# A minibinder for a HIT family protein

The target is a HIT (histidine triad) family protein from Gammaproteobacteria, and the sequence used here may represent only one domain of it.

Target sequence: MDCVFCQIGQGRAPAARVFEDEHCCAFMDIHPLGRGHVLVIPKTHVVQITELSDPVSNHLFSVARNILKAQRVVGWGVDGTNLLINDGKAANQTLPHTHIHVIPREKGDSLKSAGRLLLHVTGLFGPKTRPHILQEQAEALRNALETPSG

Starting sequence of the 67-residue binder: DDEMDVIDEEEDSDFTFFLYMLYQLDKQIKKYDRLVKEGASEEEIKDTLMKVILLATYSYIMYKHFQ

Predicted structure:
Amino acid sequence: MDCVFCQIGQGRAPAARVFEDEHCCAFMDIHPLGRGHVLVIPKTHVVQITELSDPVSNHLFSVARNILKAQRVVGWGVDGTNLLINDGKAANQTLPHTHIHVIPREKGDSLKSAGRLLLHVTGLFGPKTRPHILQEQAEALRNALETPSG
Amino acid sequence: DDEMDVIDEEEDSDFTFFLYMLYQLDKQIKKYDRLVKEGASEEEIKDTLMKVILLATYSYIMYKHFQ
Repeated sequence: MDCVFCQIGQGRAPAARVFEDEHCCAFMDIHPLGRGHVLVIPKTHVVQITELSDPVSNHLFSVARNILKAQRVVGWGVDGTNLLINDGKAANQTLPHTHIHVIPREKGDSLKSAGRLLLHVTGLFGPKTRPHILQEQAEALRNALETPSG
Repeated sequence: DDEMDVIDEEEDSDFTFFLYMLYQLDKQIKKYDRLVKEGASEEEIKDTLMKVILLATYSYIMYKHFQ
């Protein structure tokens, strides 16, 4: 399988992993649209969200919501978060494995966020975050998920 | 090239991002010039020009932000 998201979900490719269970995996986006941007994927390879069963798609959203909560515990996106699914070519889906973007927003970030979004929708990539920073961010989120009584 | 594609968190400023957007603008302007000289398809030329216009407009707004 050439799909990089499948390889990440199966533990065969490196990623800054935040969460994993039987059906889902979550990891840091290397070209973030906001600090702490996480991708949530099903382990099953489907291109569009409509190809998942209802239980798996509901679970995928539940995982994304828990990631959002963890981000806020860490202090990211306290004032806002974009949840985004680019489902289909017209919606700029460039990787054919369905995924939910969980993008923390910060006060006063409108101009930079607009620039990152401009790059994203035109098929250009924003700058990469260094791997050690992604690993530190993932560890912070993992710790936040492991203390859920908040 | 590698350094322009990567940002440390300590260097993730509005100004650093502005420089990155100017870098992208320069790349798209050069691509546009090449495509016109090569007689590329109308669609490809228009697509690249659209990116040039968007990046230039954004870069101007960013520049005014620093005034």

The site lies mostly near the target's C-terminus. A helix spanning Leu111 to Leu119 leads past Thr122 into a loop running from Leu124 to Arg130, with Ile133, Gln137 and Arg35 nearby. The binder meets this surface with an N-terminal loop and two helices.

All structures here are computed, and whether a replacement strengthens, weakens or preserves binding is likewise judged by calculation rather than measured. Each round makes one replacement in the running best, beginning with the starting design.

## 1. Val6 to Tyr

The binder carrying Val6 to Tyr is predicted to outperform the starting design in binding the target. Valine, in the binder's loop, packs only against the target's Arg130, whereas tyrosine lies along Lys128, Thr129 and Arg130. A broad ring probably suits the long carbon stretches of lysine and arginine. Elsewhere, the binder's Phe17 and Tyr20 gain contacts with the target's loop, while its Asp14 loses a salt bridge. Tyr6 is carried forward.

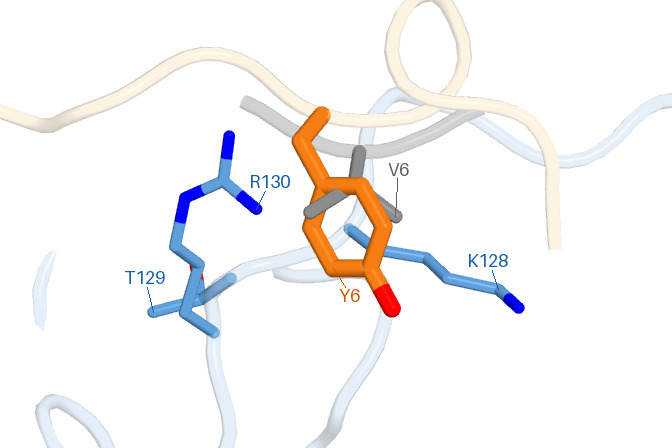
Val6 to Tyr beside the target's Lys128, Thr129 and Arg130, with the old side chain in gray, the new one in orange and target residues in blue. Each close-up shows one of several predicted models, with close polar atoms joined by dashes; the text follows the consensus of the predictions, so the two can differ.

## 2. Ile7 to Asp

Predicted binding deteriorates after Ile7 to Asp. Both residues pack against the target's Pro127 and form a backbone-to-backbone hydrogen bond with its Lys128, but a carboxylate is probably a poorer partner for the nonpolar proline ring. The neighboring loop residues also lose contacts, including the salt bridge from the binder's Asp8 to the target's Arg130. Ile7 stays.

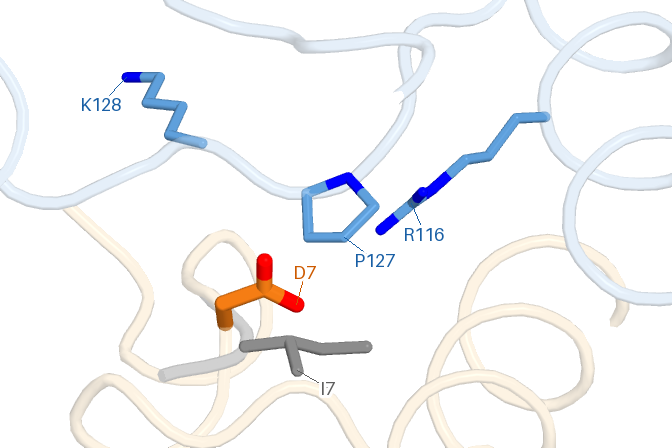
Ile7 to Asp, with the target's Arg116, Pro127 and Lys128.

## 3. Leu55 to Glu

Changing Leu55 to Glu makes the predicted hold on the target much looser. In the running best, this leucine of the binder's second helix only grazes the target's Leu119 and Leu124. Glutamate packs against Leu124, so the loss is not one of contact. More likely, a polar group pays to shed its water in these oily surroundings and finds no partner in return. Leucine is kept.

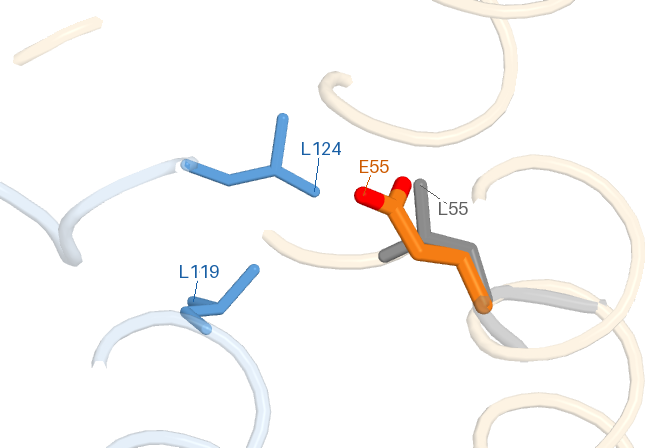
Leu55 to Glu, with the target's Leu119 and Leu124.

## 4. Lys51 to Val

With Lys51 to Val, the binder is expected to match the running best. Lysine, on the second helix, packs against the target's Leu124, and valine rests on Thr122 instead. One modest contact appears to substitute for another, and the positive charge seems dispensable. The running best is unchanged.

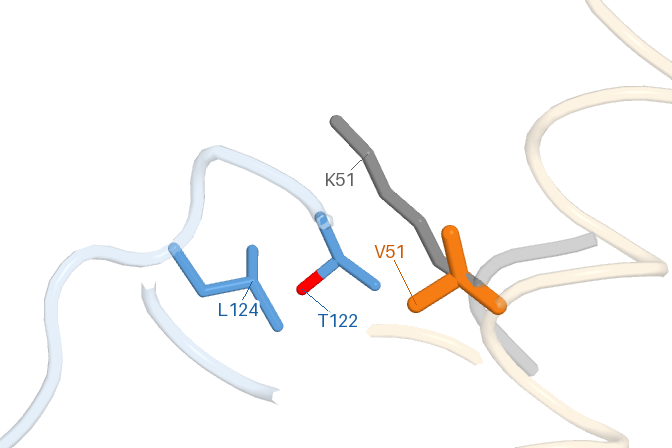
Lys51 to Val, with the target's Thr122 and Leu124.

## 5. Tyr20 to Asn

After Tyr20 to Asn, modelled binding falls sharply. From the binder's first helix, tyrosine packs against the target's Leu119, Gly126 and Pro127 and hydrogen-bonds to the backbone of Phe125 and Gly126. Asparagine retains only the Pro127 contact, and the binder's Met21 also loses touch with the target's Leu119. A small amide presumably cannot fill the space between the target's helix and loop, although this round removes ring and hydrogen bonds together. Tyr20 remains.

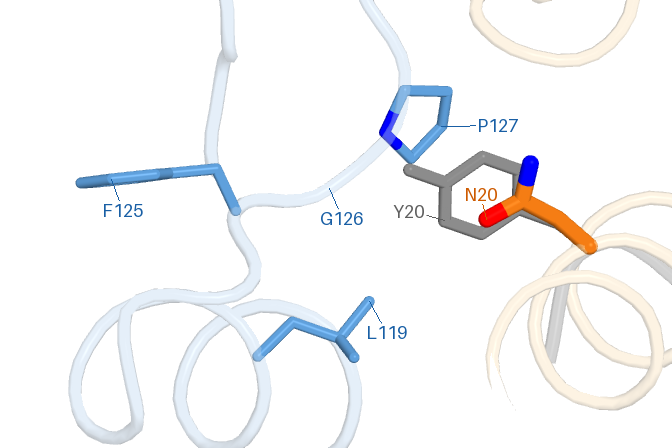
Tyr20 to Asn, with the target's Leu119, Phe125, Gly126 and Pro127.

## 6. Glu9 to Phe

Replacing Glu9 with Phe leaves the computed hold neither tighter nor looser. In the binder's loop, glutamate forms a salt bridge with the target's Arg35, packs against Arg35 and Ile133, and hydrogen-bonds to Gln137. Phenylalanine lies instead against the target's Pro32, Gly34, Arg35 and Arg116. The new packing may offset the lost polar contacts, which include the backbone hydrogen bonds made by the binder's Tyr20. The replacement is not adopted.

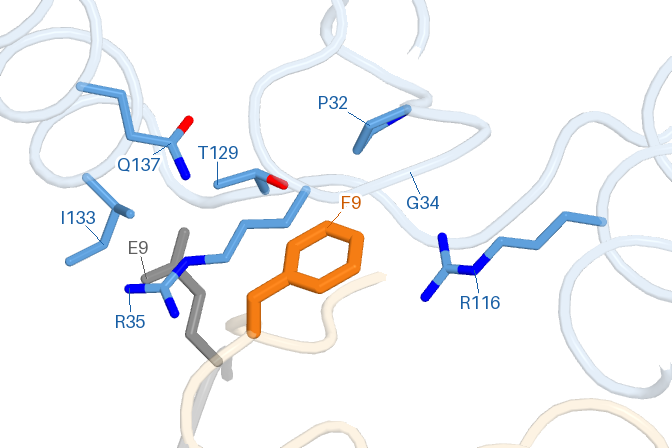
Glu9 to Phe, with target residues including Pro32, Arg35, Arg116, Ile133 and Gln137.

## 7. Met62 to Phe

The binder with Met62 to Phe is predicted to underperform the running best. Both side chains reach from the second helix to the target's Leu111, and no other contact changes, so the contacts do not explain the result. Flexible methionine may simply fit this spot more easily than a rigid ring. Met62 is retained.

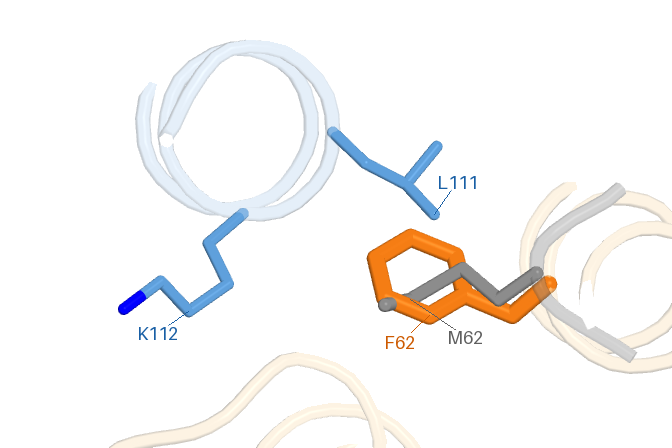
Met62 to Phe, with the target's Leu111 and Lys112.

## 8. Gln24 to Val

Modelled binding improves after Gln24 to Val. Glutamine, on the first helix, lightly brushes the target's Leu124 and Phe125, and valine is just as lightly in touch with Leu119 and Leu124. Such faint contacts explain little, but exchanging an amide for a small nonpolar group plausibly suits this hydrophobic patch. The binder's Asp8 also regains packing against the target's Arg130. Val24 joins Tyr6 in the running best.

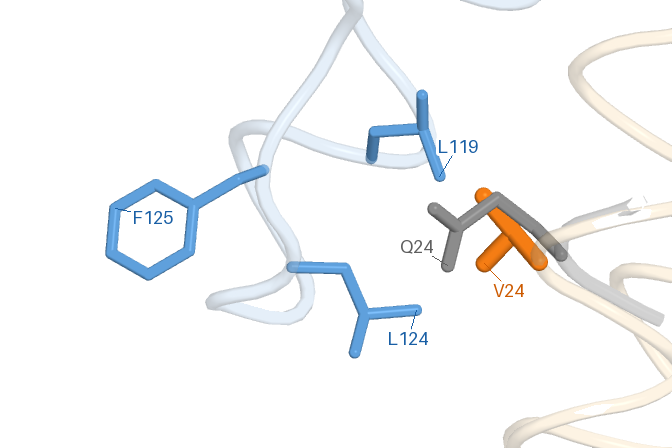
Gln24 to Val, with the target's Leu119, Leu124 and Phe125.

## 9. Tyr58 to Phe

The replacement is Tyr58 to Phe, and the predicted hold is about the same. Tyrosine, on the second helix, hydrogen-bonds to the backbone of the target's Leu111 and packs against Leu111, Gly115 and Leu118. Phenylalanine loses the bond and sits against Ala114, Gly115 and Leu118. The ring, lying over the space that glycine leaves open, seems to matter more than the hydroxyl. Tyr58 stays.

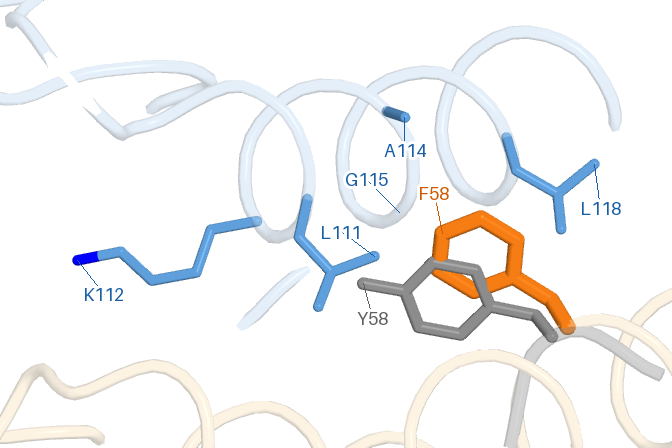
Tyr58 to Phe, with the target's Leu111, Lys112, Ala114, Gly115 and Leu118.

## 10. Ser13 to Ala

With Ser13 to Ala, the binder is expected to bind less well than the running best. Either residue makes only glancing contact with the target's Lys112, and the binder's Asp1 and Asp14 even gain salt bridges, so the interface offers no clear explanation. Serine often caps the start of a helix, and here it may steady the junction between the binder's loop and first helix. Ser13 is kept.

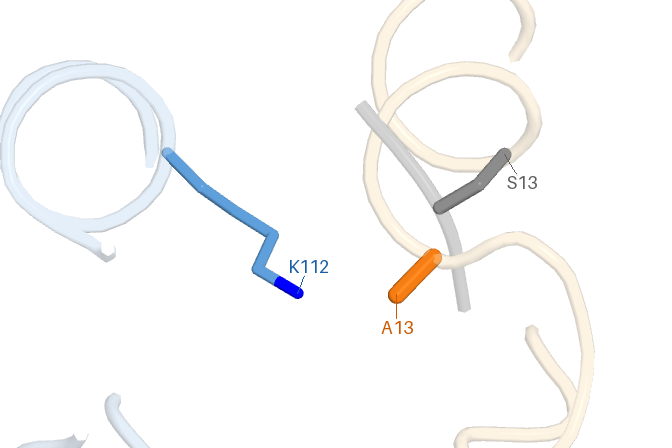
Ser13 to Ala, with the target's Lys112.

## 11. Leu55 to Gln

Computed binding deteriorates greatly after Leu55 to Gln. Like leucine, glutamine only skims the target's Leu119 and Leu124. Since a neutral amide and the glutamate of round 3 both bring large losses, charge alone is unlikely to be the cause. The position appears to need a nonpolar side chain, perhaps partly to support the packing of the binder's own helices. Leu55 remains.

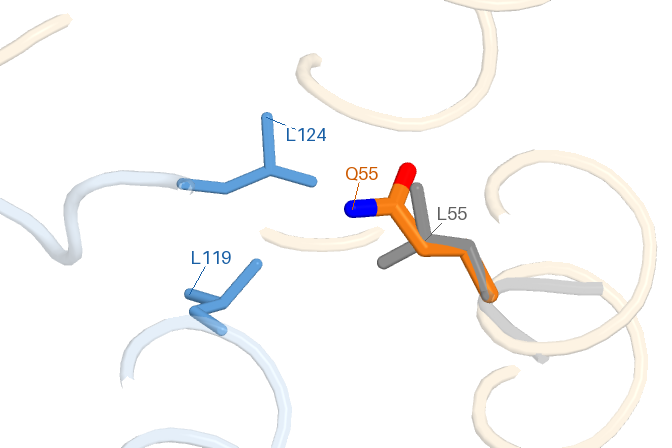
Leu55 to Gln, with the target's Leu119 and Leu124.

## 12. Lys51 to Tyr

Changing Lys51 to Tyr loosens the predicted hold. In the current running best, lysine packs against the target's Thr122 and Leu124 and hydrogen-bonds to the Thr122 backbone. Tyrosine keeps the packing but not the bond. Valine also lacks that bond and is tolerated in round 4, so the bulk of the ring is the likelier difficulty. Lysine is retained.

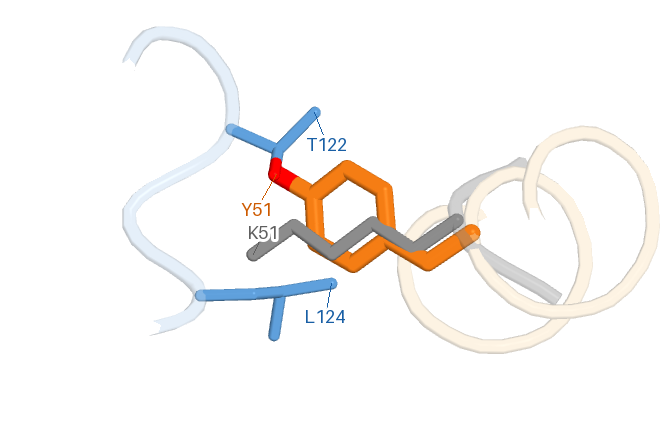
Lys51 to Tyr, with the target's Thr122 and Leu124.

## 13. Tyr20 to Phe

The binder carrying Tyr20 to Phe matches the running best in predicted binding. Phenylalanine gives up the hydrogen bonds to the backbone of the target's Phe125 and Gly126 but still packs against Gly126 and Pro127. Set beside the large loss with asparagine, this suggests that the ring supplies most of the position's value. The running best keeps Tyr20.

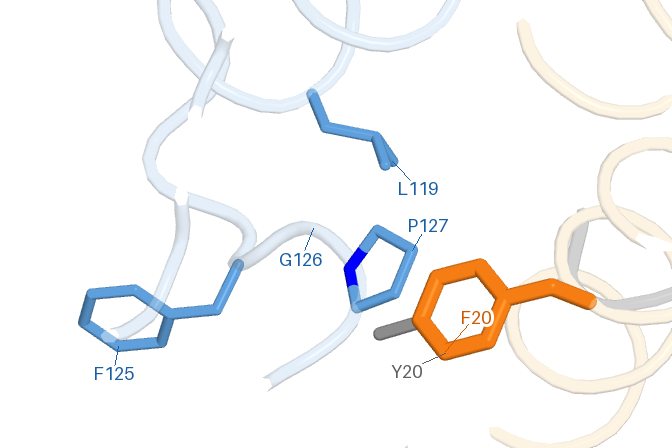
Tyr20 to Phe, with the target's Leu119, Phe125, Gly126 and Pro127.

## 14. Tyr6 to Ala

After Tyr6 to Ala, modelled binding declines. Tyrosine covers the target's Lys128, Thr129 and Arg130, while alanine makes no lasting contact. The binder's Glu3 also loses its salt bridge to the target's Arg130, and its Phe17 no longer packs against Pro127. Together with round 1, this suggests that a large side chain here helps seat the binder's loop against the target's. Tyr6 stays.

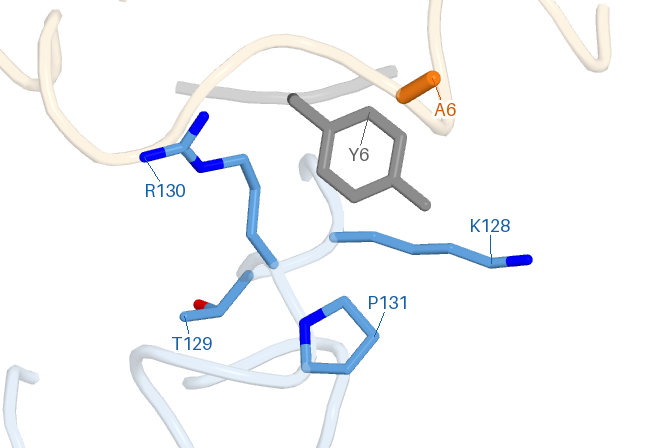
Tyr6 to Ala, with the target's Lys128, Thr129, Arg130 and Pro131.

## 15. Glu9 to Pro

Replacing Glu9 with Pro tightens the predicted hold. Glutamate's salt bridge to the target's Arg35 and hydrogen bond to Gln137 disappear. Proline packs against Arg35 and Ile133, and the binder's Asp8 shifts its packing from the target's Arg130 to Ile133. As round 6 also suggests, the charge is expendable. Proline may add what phenylalanine cannot, a restrained backbone that favors the loop's bound shape. Pro9 is carried forward.

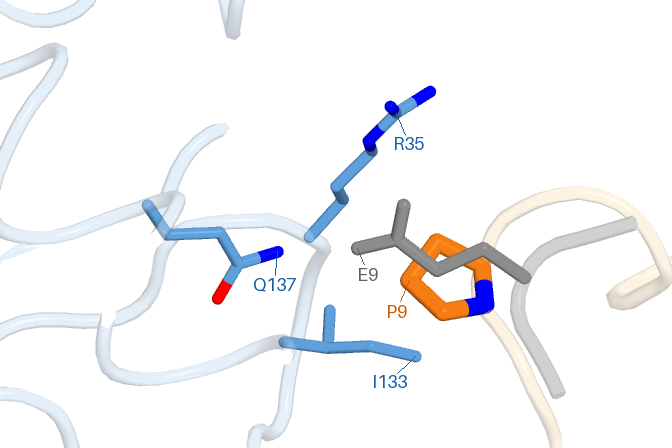
Glu9 to Pro, with the target's Arg35, Ile133 and Gln137.

## 16. Tyr58 to Phe

Tried again with Pro9 present, Tyr58 to Phe is expected to bind about as well as the running best. The hydrogen bond to the backbone of the target's Leu111 is again lost, while the ring keeps its packing against Leu111, Gly115 and Leu118 and adds Ala114. This supports the inference that the hydroxyl contributes little. Tyr58 is kept.

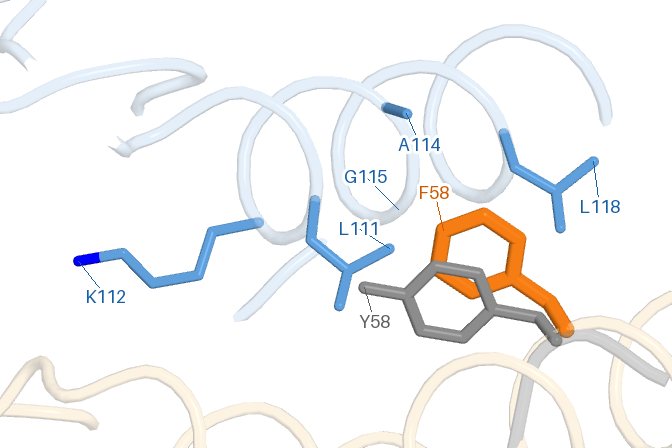
Tyr58 to Phe, with the target's Leu111, Lys112, Ala114, Gly115 and Leu118.

## The final design

The best design carries Val6 to Tyr, Glu9 to Pro and Gln24 to Val. It is predicted to bind far better than the starting design, and its interface is modelled with confidence.

Final sequence: DDEMDYIDPEEDSDFTFFLYMLYVLDKQIKKYDRLVKEGASEEEIKDTLMKVILLATYSYIMYKHFQ

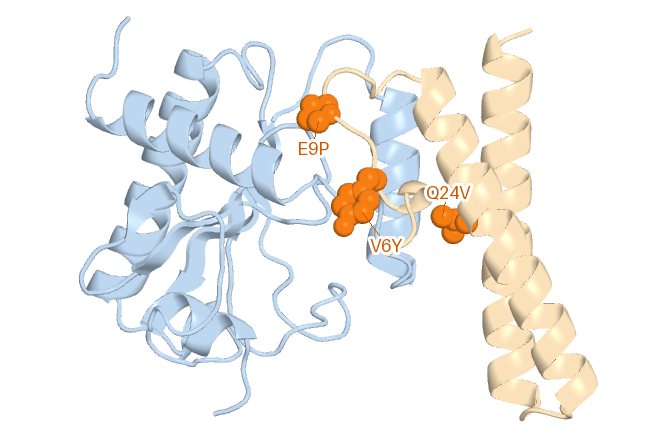
The whole final complex, with the target in pale blue, the binder in pale orange and the side chains that differ from the start as orange spheres.

## What this target wants from a binder

The predictions favor nonpolar and aromatic side chains across the target's helix and the loop that follows it. On the binder, that means a ring at position 20 against the target's Gly126 and Pro127, leucine at 55 and valine at 24 near its Leu119 and Leu124, and methionine at 62 against its Leu111. Tyrosine and phenylalanine serve about equally at positions 20 and 58. The binder's Phe17, Met21, Leu54 and His65 extend the modelled packing, though none is tested by replacement.

In the binder's loop, the predictions favor tyrosine at 6 along the target's Lys128 to Arg130, isoleucine at 7 on its Pro127, proline at 9 beside its Arg35 and Ile133, and serine at 13. Backbone hydrogen bonds tie this loop to the target's Lys128, and the binder's Glu3, Asp8, Glu10 and Asp12 pair with the target's basic side chains.

The largest predicted losses come from polar residues at binder position 55 and from a small amide in place of the ring at 20. The predictions also argue against aspartate at 7, alanine at 6 or 13, and bulky rings at 51 or 62.